Substitutions in a Nanobody Designed Against Cro

The target is Cro, from Enterobacteriaceae: MMTFTLKDYASQVGQVRAGERLGVTQIAISKAVRSGRNIVVHVTDDGKVSAYESKPFPAKAKKNKSVKSIHSNSGSGV

The starting nanobody, numbered sequentially rather than by an antibody scheme: QVQLVESGGGLVQAGGSLRLSCAASGSISAILVMGWYRQAPGKQRELVATIAFNGKIEYADSVKGRFTISRDNAKNTVYLQMNSLKPEDTAVYYCRHLLYPGNDLGPYWGQGTQVTVSS

A model of the two together, with the target as the first chain:
Amino acid sequence: MMTFTLKDYASQVGQVRAGERLGVTQIAISKAVRSGRNIVVHVTDDGKVSAYESKPFPAKAKKNKSVKSIHSNSGSGV
Amino acid sequence: QVQLVESGGGLVQAGGSLRLSCAASGSISAILVMGWYRQAPGKQRELVATIAFNGKIEYADSVKGRFTISRDNAKNTVYLQMNSLKPEDTAVYYCRHLLYPGNDLGPYWGQGTQVTVSS
């Protein structure tokens, strides 16, 4: 069994095919990759594909918590 | 249709070297893993080496340090450099790839090439 990040898997096989294999839409694949979710794709020796998401422990800053627009953090404009 | 064709097998003395090649042809939209398996008489087919599209390589313990897998992505070709060959390496060597010819992911096998290592 081999493992790949969702990003690498989708880049290699295409987001439409990645979605078909994982039972989700291409749009869902695109959103997951762009948002940086920690999703790992498992590919069995006979070609079965599944995916699992993990989260860091402890959790880091979430996007809806820190940025809605281009916020200058303390480093911007310094 | 996908075809995998092995070459480079033959008879070699113990301690010698051989280089196997496997060319993939046909309608191929994506390749996930390229690999080599072998089957000796009276034994089950066993993994020898794999290389994934992201460059991750695995070897069977019995060949580590002696065999090297490599690939040429432009040619859809995988190689197995076999050094320090032993009589125990005598087998039919098969290339096996996990790839998409279209929408179905499946393993594809070559017909095999005989490697015979004499003492």

All structures and binding effects here are computed, not measured, and may be mistaken.

Design 1. Phe53→Tyr + Tyr100→Asn scores far below the starting nanobody, which remains the running best. Binder Phe53, in CDR2, lies against target Phe4, Asp8 and Gln12. Binder Tyr100, in CDR3, hydrogen-bonds to target Tyr9 and covers Val13, Arg17 and Arg21. The variant has no reliable modelled position on Cro. Either the added hydroxyl at 53 or the lost ring at 100 could be responsible.

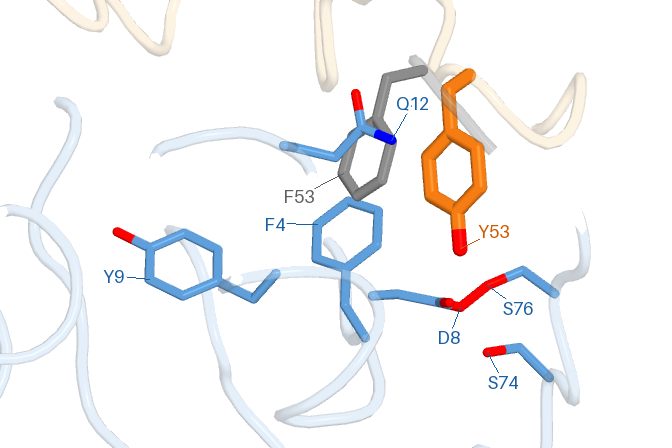
Phe53→Tyr near target Phe4, Asp8, Tyr9 and Gln12, with the old side chain gray, the new one orange and the target's residues blue. The close-ups each come from a single predicted structure, whose polar contacts are dashed; the discussion ignores those that don't recur across predictions.

Design 2. With Leu32→Ile + Asp104→Pro, predicted affinity falls sharply. Binder Leu32, in CDR1, rests against target Tyr9 and Val43, while Asp104, in CDR3, makes no lasting contact. Isoleucine branches closer to the backbone than leucine, and proline restricts the shape of a loop. Either might disturb the fit, but the predicted complex is too uncertain to show how.

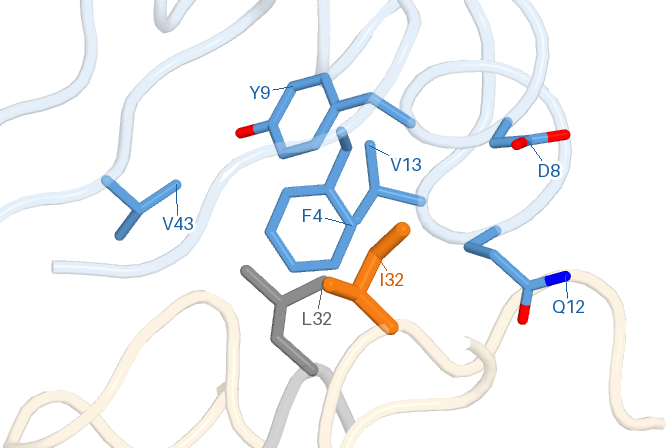
Leu32→Ile beside target Phe4, Tyr9, Val13 and Val43.

Design 3. Asn54→His + Tyr100→Asn is far inferior by the score. Binder Asn54, in CDR2, touches target Phe4, and histidine is a bulkier replacement. No dependable binding geometry emerges. Asn100 has now accompanied two different substitutions with the same result, which suggests, without proving, that a small polar amide cannot replace the ring against target Val13 and the neighbouring arginines.

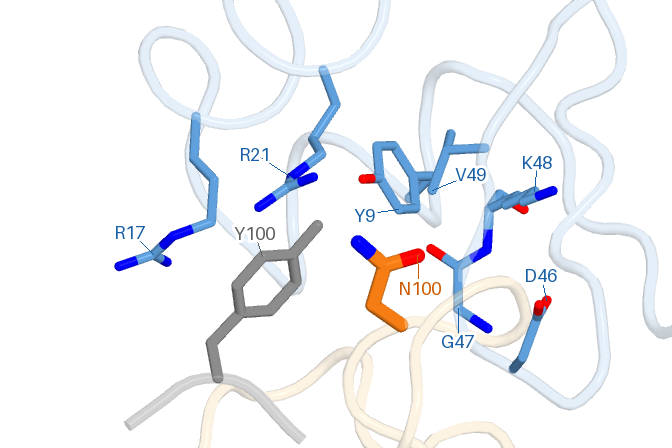
Tyr100→Asn, laid onto the earlier design's pose, near target Tyr9, Arg17, Arg21 and Val49.

Design 4. Leu98→Arg + Leu105→Arg is predicted to be strongly deleterious. Both CDR3 leucines lie over target Gly47, a strand residue whose lack of a side chain leaves the backbone accessible. The variant cannot be placed with confidence. Long, charged side chains probably suit this close nonpolar contact poorly, even with target Asp45 and Asp46 nearby.

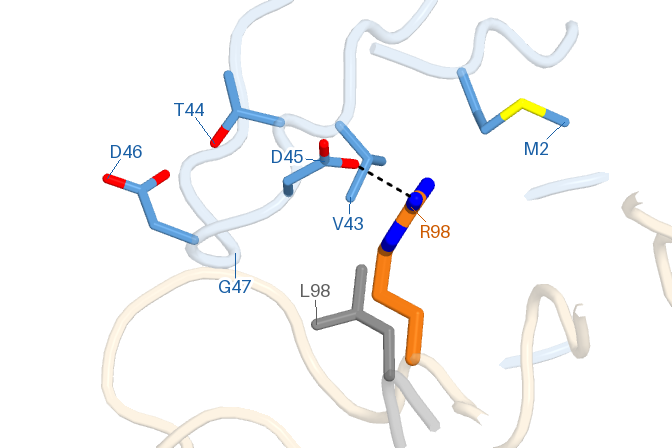
Leu98→Arg near target Val43, Asp45, Asp46 and Gly47.

Design 5. Asn54→Asp + Leu98→Lys + Pro107→Phe scores far below the running best. Charges replace the binder's neutral contacts with target Phe4 and Gly47, and a large ring replaces the CDR3 proline that touches target Asp46. The new contacts are unresolved. A positive charge at 98 again accompanies a steep loss, although the other substitutions could equally explain it.

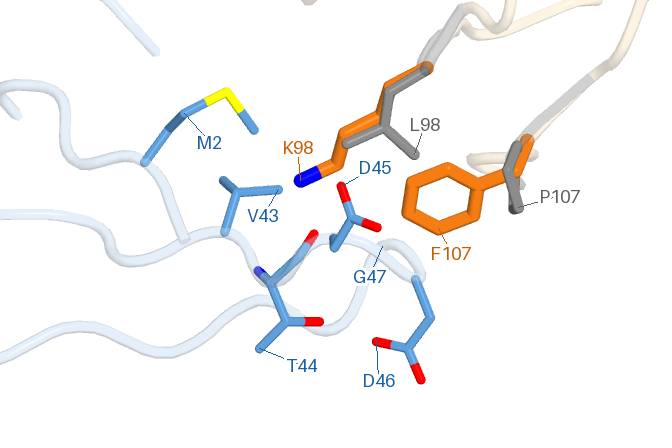
Leu98→Lys and Pro107→Phe, laid onto the earlier design's pose, near target Asp45, Asp46 and Gly47.

Design 6. Predicted affinity falls steeply with Tyr100→Lys + Leu105→Arg. The binder gives up the ring that covers target Val13, Arg17 and Arg21, along with the leucine over Gly47, and no trustworthy arrangement results. Both replacements are positive, so repulsion from the target's arginines may compound the loss of nonpolar surface.

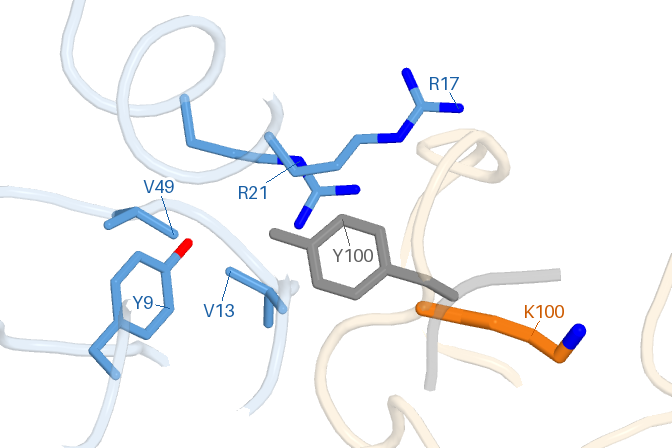
Tyr100→Lys among target Tyr9, Val13, Arg17 and Arg21.

Design 7. Ser29→Asp + Tyr100→Phe is superior by the score and becomes the running best. In CDR1, the serine's hydrogen bond to target Arg17 becomes a salt bridge from the aspartate. Binder Phe100 loses the hydrogen bond to target Tyr9 but still covers Val13, Arg17 and Arg21, so the hydroxyl appears dispensable. The new charge pair is a plausible source of the gain, though neither substitution is tested alone.

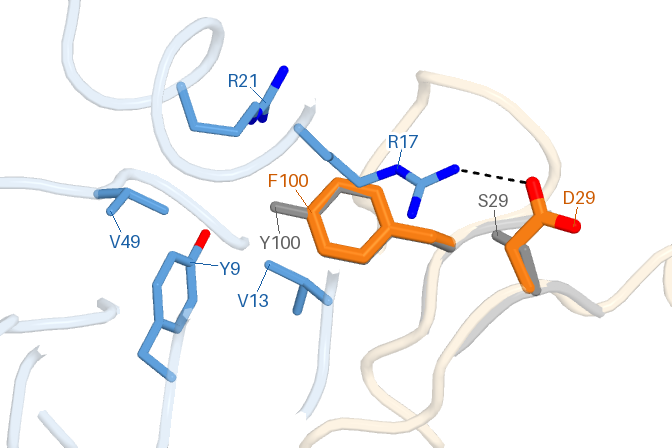
Tyr100→Phe and Ser29→Asp with target Tyr9, Val13, Arg17 and Arg21.

Design 8. Asn103→Lys + Leu105→Arg is far inferior by the score to design 7. In that design, CDR3 Asn103 only grazes target Arg17, Glu20 and Arg21, while Leu105 lies over Gly47. Lysine could in principle pair with the glutamate, but the variant finds no convincing placement. As in design 6, added positive charge near the target's arginines may be the difficulty.

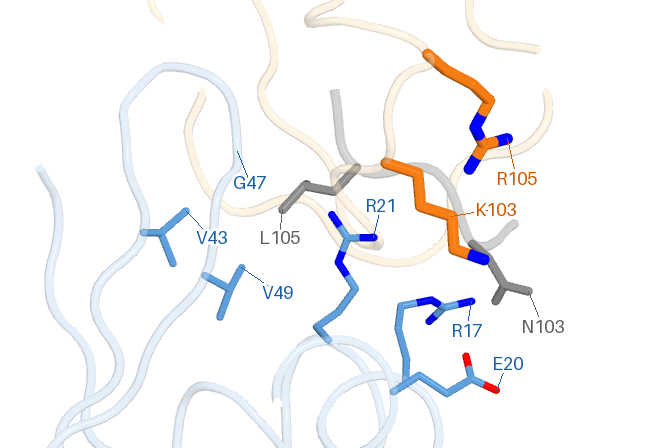
Leu105→Arg and Asn103→Lys, laid onto the earlier design's pose, near target Arg17, Glu20, Arg21 and Gly47.

Design 9. Arg96→Lys + Phe100→Leu + Leu105→Asp scores below the running best. In CDR3, Lys96 keeps the hydrogen bond to the backbone of target Asp45 but loses the arginine's salt bridge and packing there. Binder Leu100 only brushes target Val13, without the ring's reach to Arg17 and Arg21, and Asp105 lets go of Gly47. Binder Leu32 also loses contact with target Val13, and Gly102 loses its backbone hydrogen bond to Arg17. The interface thins in several places, so the cost cannot be assigned to one substitution.

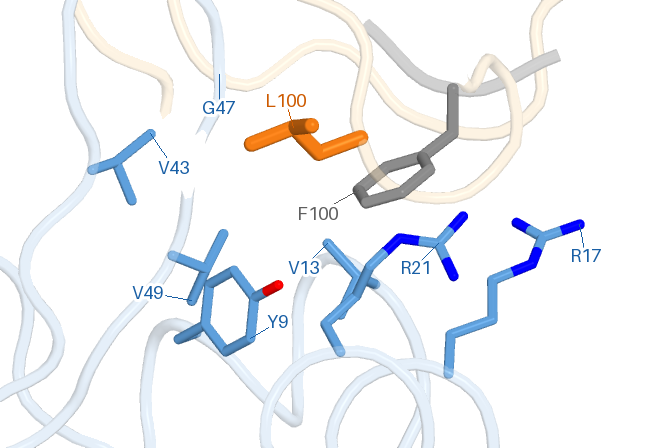
Phe100→Leu near target Tyr9, Val13, Arg17 and Arg21.

Design 10. Phe53→Tyr + Gly102→Gln is predicted to be highly deleterious. The binder's ring against target Phe4, Asp8 and Gln12 gains a hydroxyl, and the CDR3 glycine whose backbone bonds to target Arg17 gains a long side chain. The resulting complex is ill defined. Tyr53 also appears in design 1, so its hydroxyl may be poorly accommodated, but Gln102 could instead be distorting the loop.

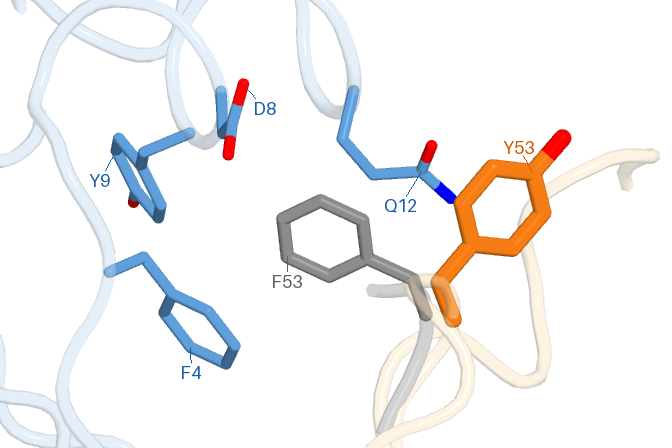
Phe53→Tyr, laid onto the earlier design's pose, beside target Phe4, Asp8, Tyr9 and Gln12.

Design 11. Ala52→Lys + Arg96→Glu + Phe100→Gln brings a large fall in predicted affinity. A long, charged side chain replaces the small CDR2 alanine against target Phe4. The binder's salt-bridge partner for target Asp45 turns negative, and an amide replaces the ring over Val13, Arg17 and Arg21. Crowding, repulsion and lost packing are all plausible, and with no reliable geometry they cannot be separated.

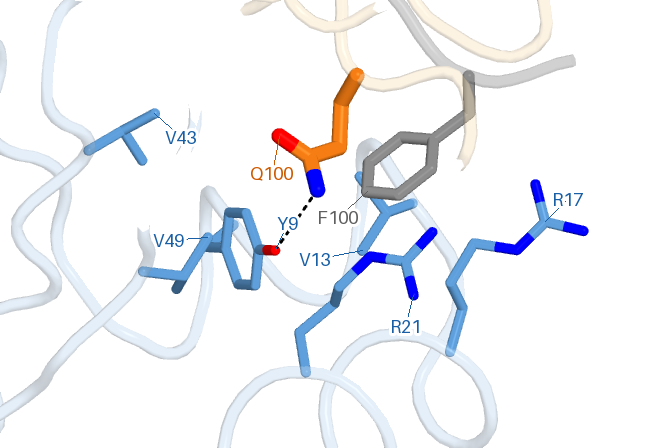
Phe100→Gln near target Tyr9, Val13, Arg17 and Arg21.

Design 12. Leu32→Met + Asn54→Ile + Leu98→Met scores far below the running best. There, binder Leu32 fits against target Tyr9, Val13 and Val43, Asn54 against Phe4, and Leu98 against Gly47. All the replacements are hydrophobic, yet the variant does not settle convincingly on Cro. Side-chain shape may therefore matter as well as nonpolar character at one or more of these positions.

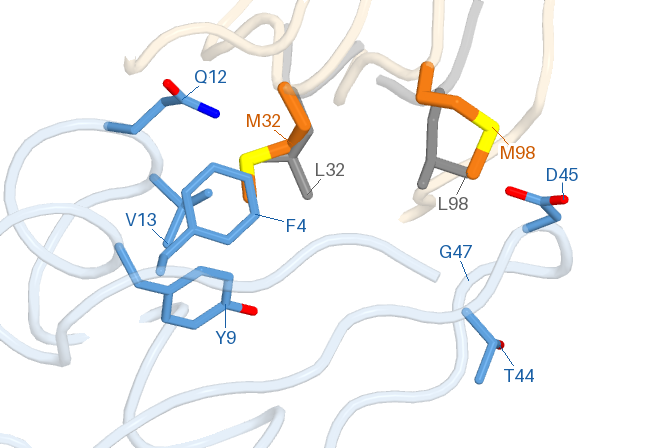
Leu32→Met and Leu98→Met with target Phe4, Tyr9, Val13 and Gly47.

Design 13. Val33→Ile + Leu105→Tyr is predicted to be beneficial and is carried forward as the running best. In CDR1, the longer isoleucine keeps the valine's contact with target Met2 and also reaches Phe4. Binder Tyr105 extends the leucine's contact with target Gly47 to Arg21 and Val49, and hydrogen-bonds to the Gly47 backbone. A neutral ring with a polar tip seems to suit this site better than the arginine or aspartate tried earlier. Together the substitutions appear to outweigh the loss of binder Arg96's salt bridge and packing with target Asp45.

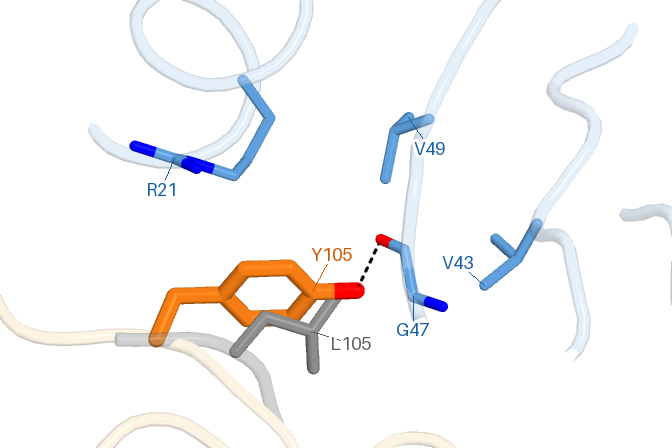
Leu105→Tyr with target Arg21, Val43, Gly47 and Val49.

Design 14. Asp29→Glu + Ile33→Tyr scores far below design 13. Binder Glu29 retains the salt bridge to target Arg17 but not the aspartate's close packing, and Tyr33 touches Met2 but no longer Phe4. Binder Ala52 and Glu58 both lose target Met2, and Phe100 loses Arg21. The tyrosine may be too bulky here, shifting neighbouring contacts apart, though the longer acid could also contribute.

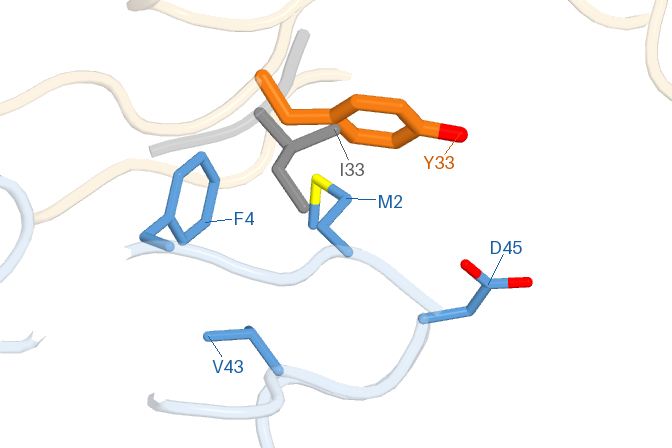
Ile33→Tyr near target Met2, Phe4, Val43 and Asp45.

Design 15. With Ile31→Leu + Phe53→Ile, the design is far inferior by the score. Binder Ile31, in CDR1, hydrogen-bonds to target Gln12 through its backbone, which leucine could in principle also do. Ile53 lacks the flat ring that spans target Phe4, Asp8 and Gln12. The variant's position is uncertain, but its result and those with Tyr53 suggest a preference for phenylalanine.

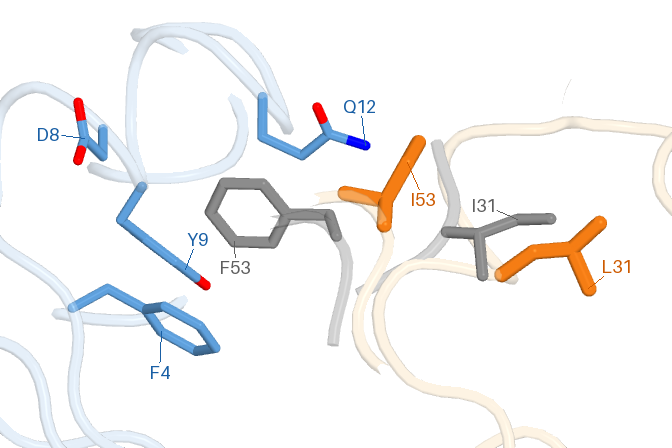
Phe53→Ile and Ile31→Leu, laid onto the earlier design's pose, near target Phe4, Asp8, Tyr9 and Gln12.

Design 16. Met34→Gln + Gly102→Ser is predicted to be roughly neutral, and design 13 remains the running best. Neither methionine nor glutamine at CDR1 position 34 makes lasting contact with Cro. Binder Ser102 preserves the glycine's backbone hydrogen bond to target Arg17, so a small side chain appears to be tolerated there.

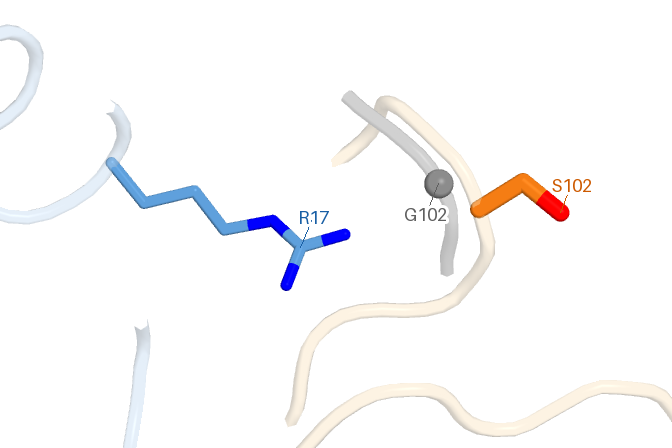
Gly102→Ser beside target Arg17.

Design 17. Predicted affinity rises with Glu58→Lys + Pro101→Val + Gly102→Ser, making this the running best. In CDR2, the glutamate's contact with target Met2 gives way to a lysine salt bridge with Asp45, the acid formerly paired with binder Arg96. CDR3 position 101 stays clear of the target, and Ser102 again keeps the backbone bond to Arg17. Binder Asp29 loses its packing against target Arg17 but retains the salt bridge. The charge reversal is the likeliest source of the gain, although Val101 might help by altering the loop.

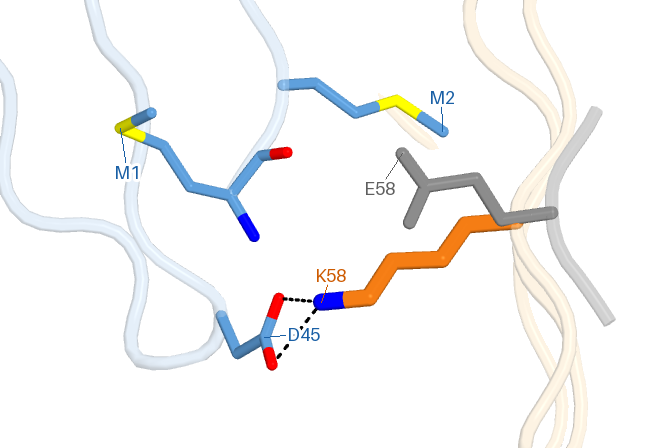
Glu58→Lys with target Met1, Met2 and Asp45.

Design 17 is the best overall, scoring far above the start with a confidently predicted interface. It carries Ser29→Asp + Val33→Ile + Glu58→Lys + Tyr100→Phe + Pro101→Val + Gly102→Ser + Leu105→Tyr.

Its sequence is: QVQLVESGGGLVQAGGSLRLSCAASGSIDAILIMGWYRQAPGKQRELVATIAFNGKIKYADSVKGRFTISRDNAKNTVYLQMNSLKPEDTAVYYCRHLLFVSNDYGPYWGQGTQVTVSS

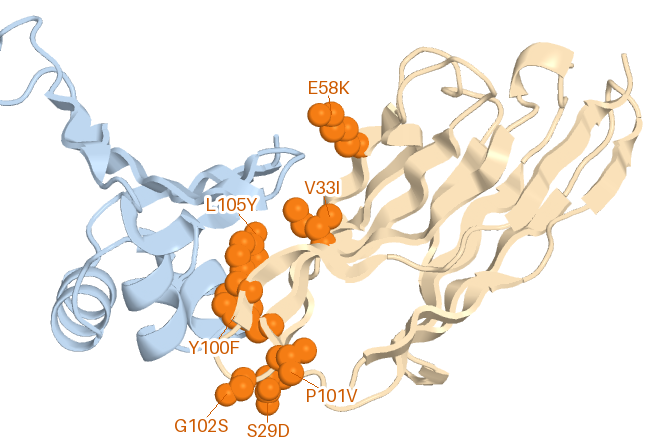
The final complex, with the target pale blue, the binder pale orange and the side chains that differ from the start as orange spheres.

The predictions favor a closely fitted, largely nonpolar binder surface with complementary charges beside it. Binder Leu32, Ile33, Ala52, Phe53 and Asn54 surround target Phe4, with the leucine and isoleucine also reaching Val43. Against the target's helical residues, Ala30 meets Val13, the Ile31 backbone bonds to Gln12, and an aromatic ring at 100 covers Val13, Arg17 and Arg21. Target Gly47 is best served by leucine at binder position 98 and tyrosine at 105. Target Arg17 pairs with aspartate at 29 and the backbone of a small residue at 102, while target Asp45 takes a salt bridge from Lys58 and a hydrogen bond to its backbone from Arg96.

With the caution that every substitution is tested in combination, the predictions favor avoiding positive charge at binder positions 98, 100, 103 and 105, nonaromatic residues at 100, and bulky ones at 33 and 52. They also favor keeping Leu32 and Phe53, where even conservative replacements accompany large losses in predicted affinity.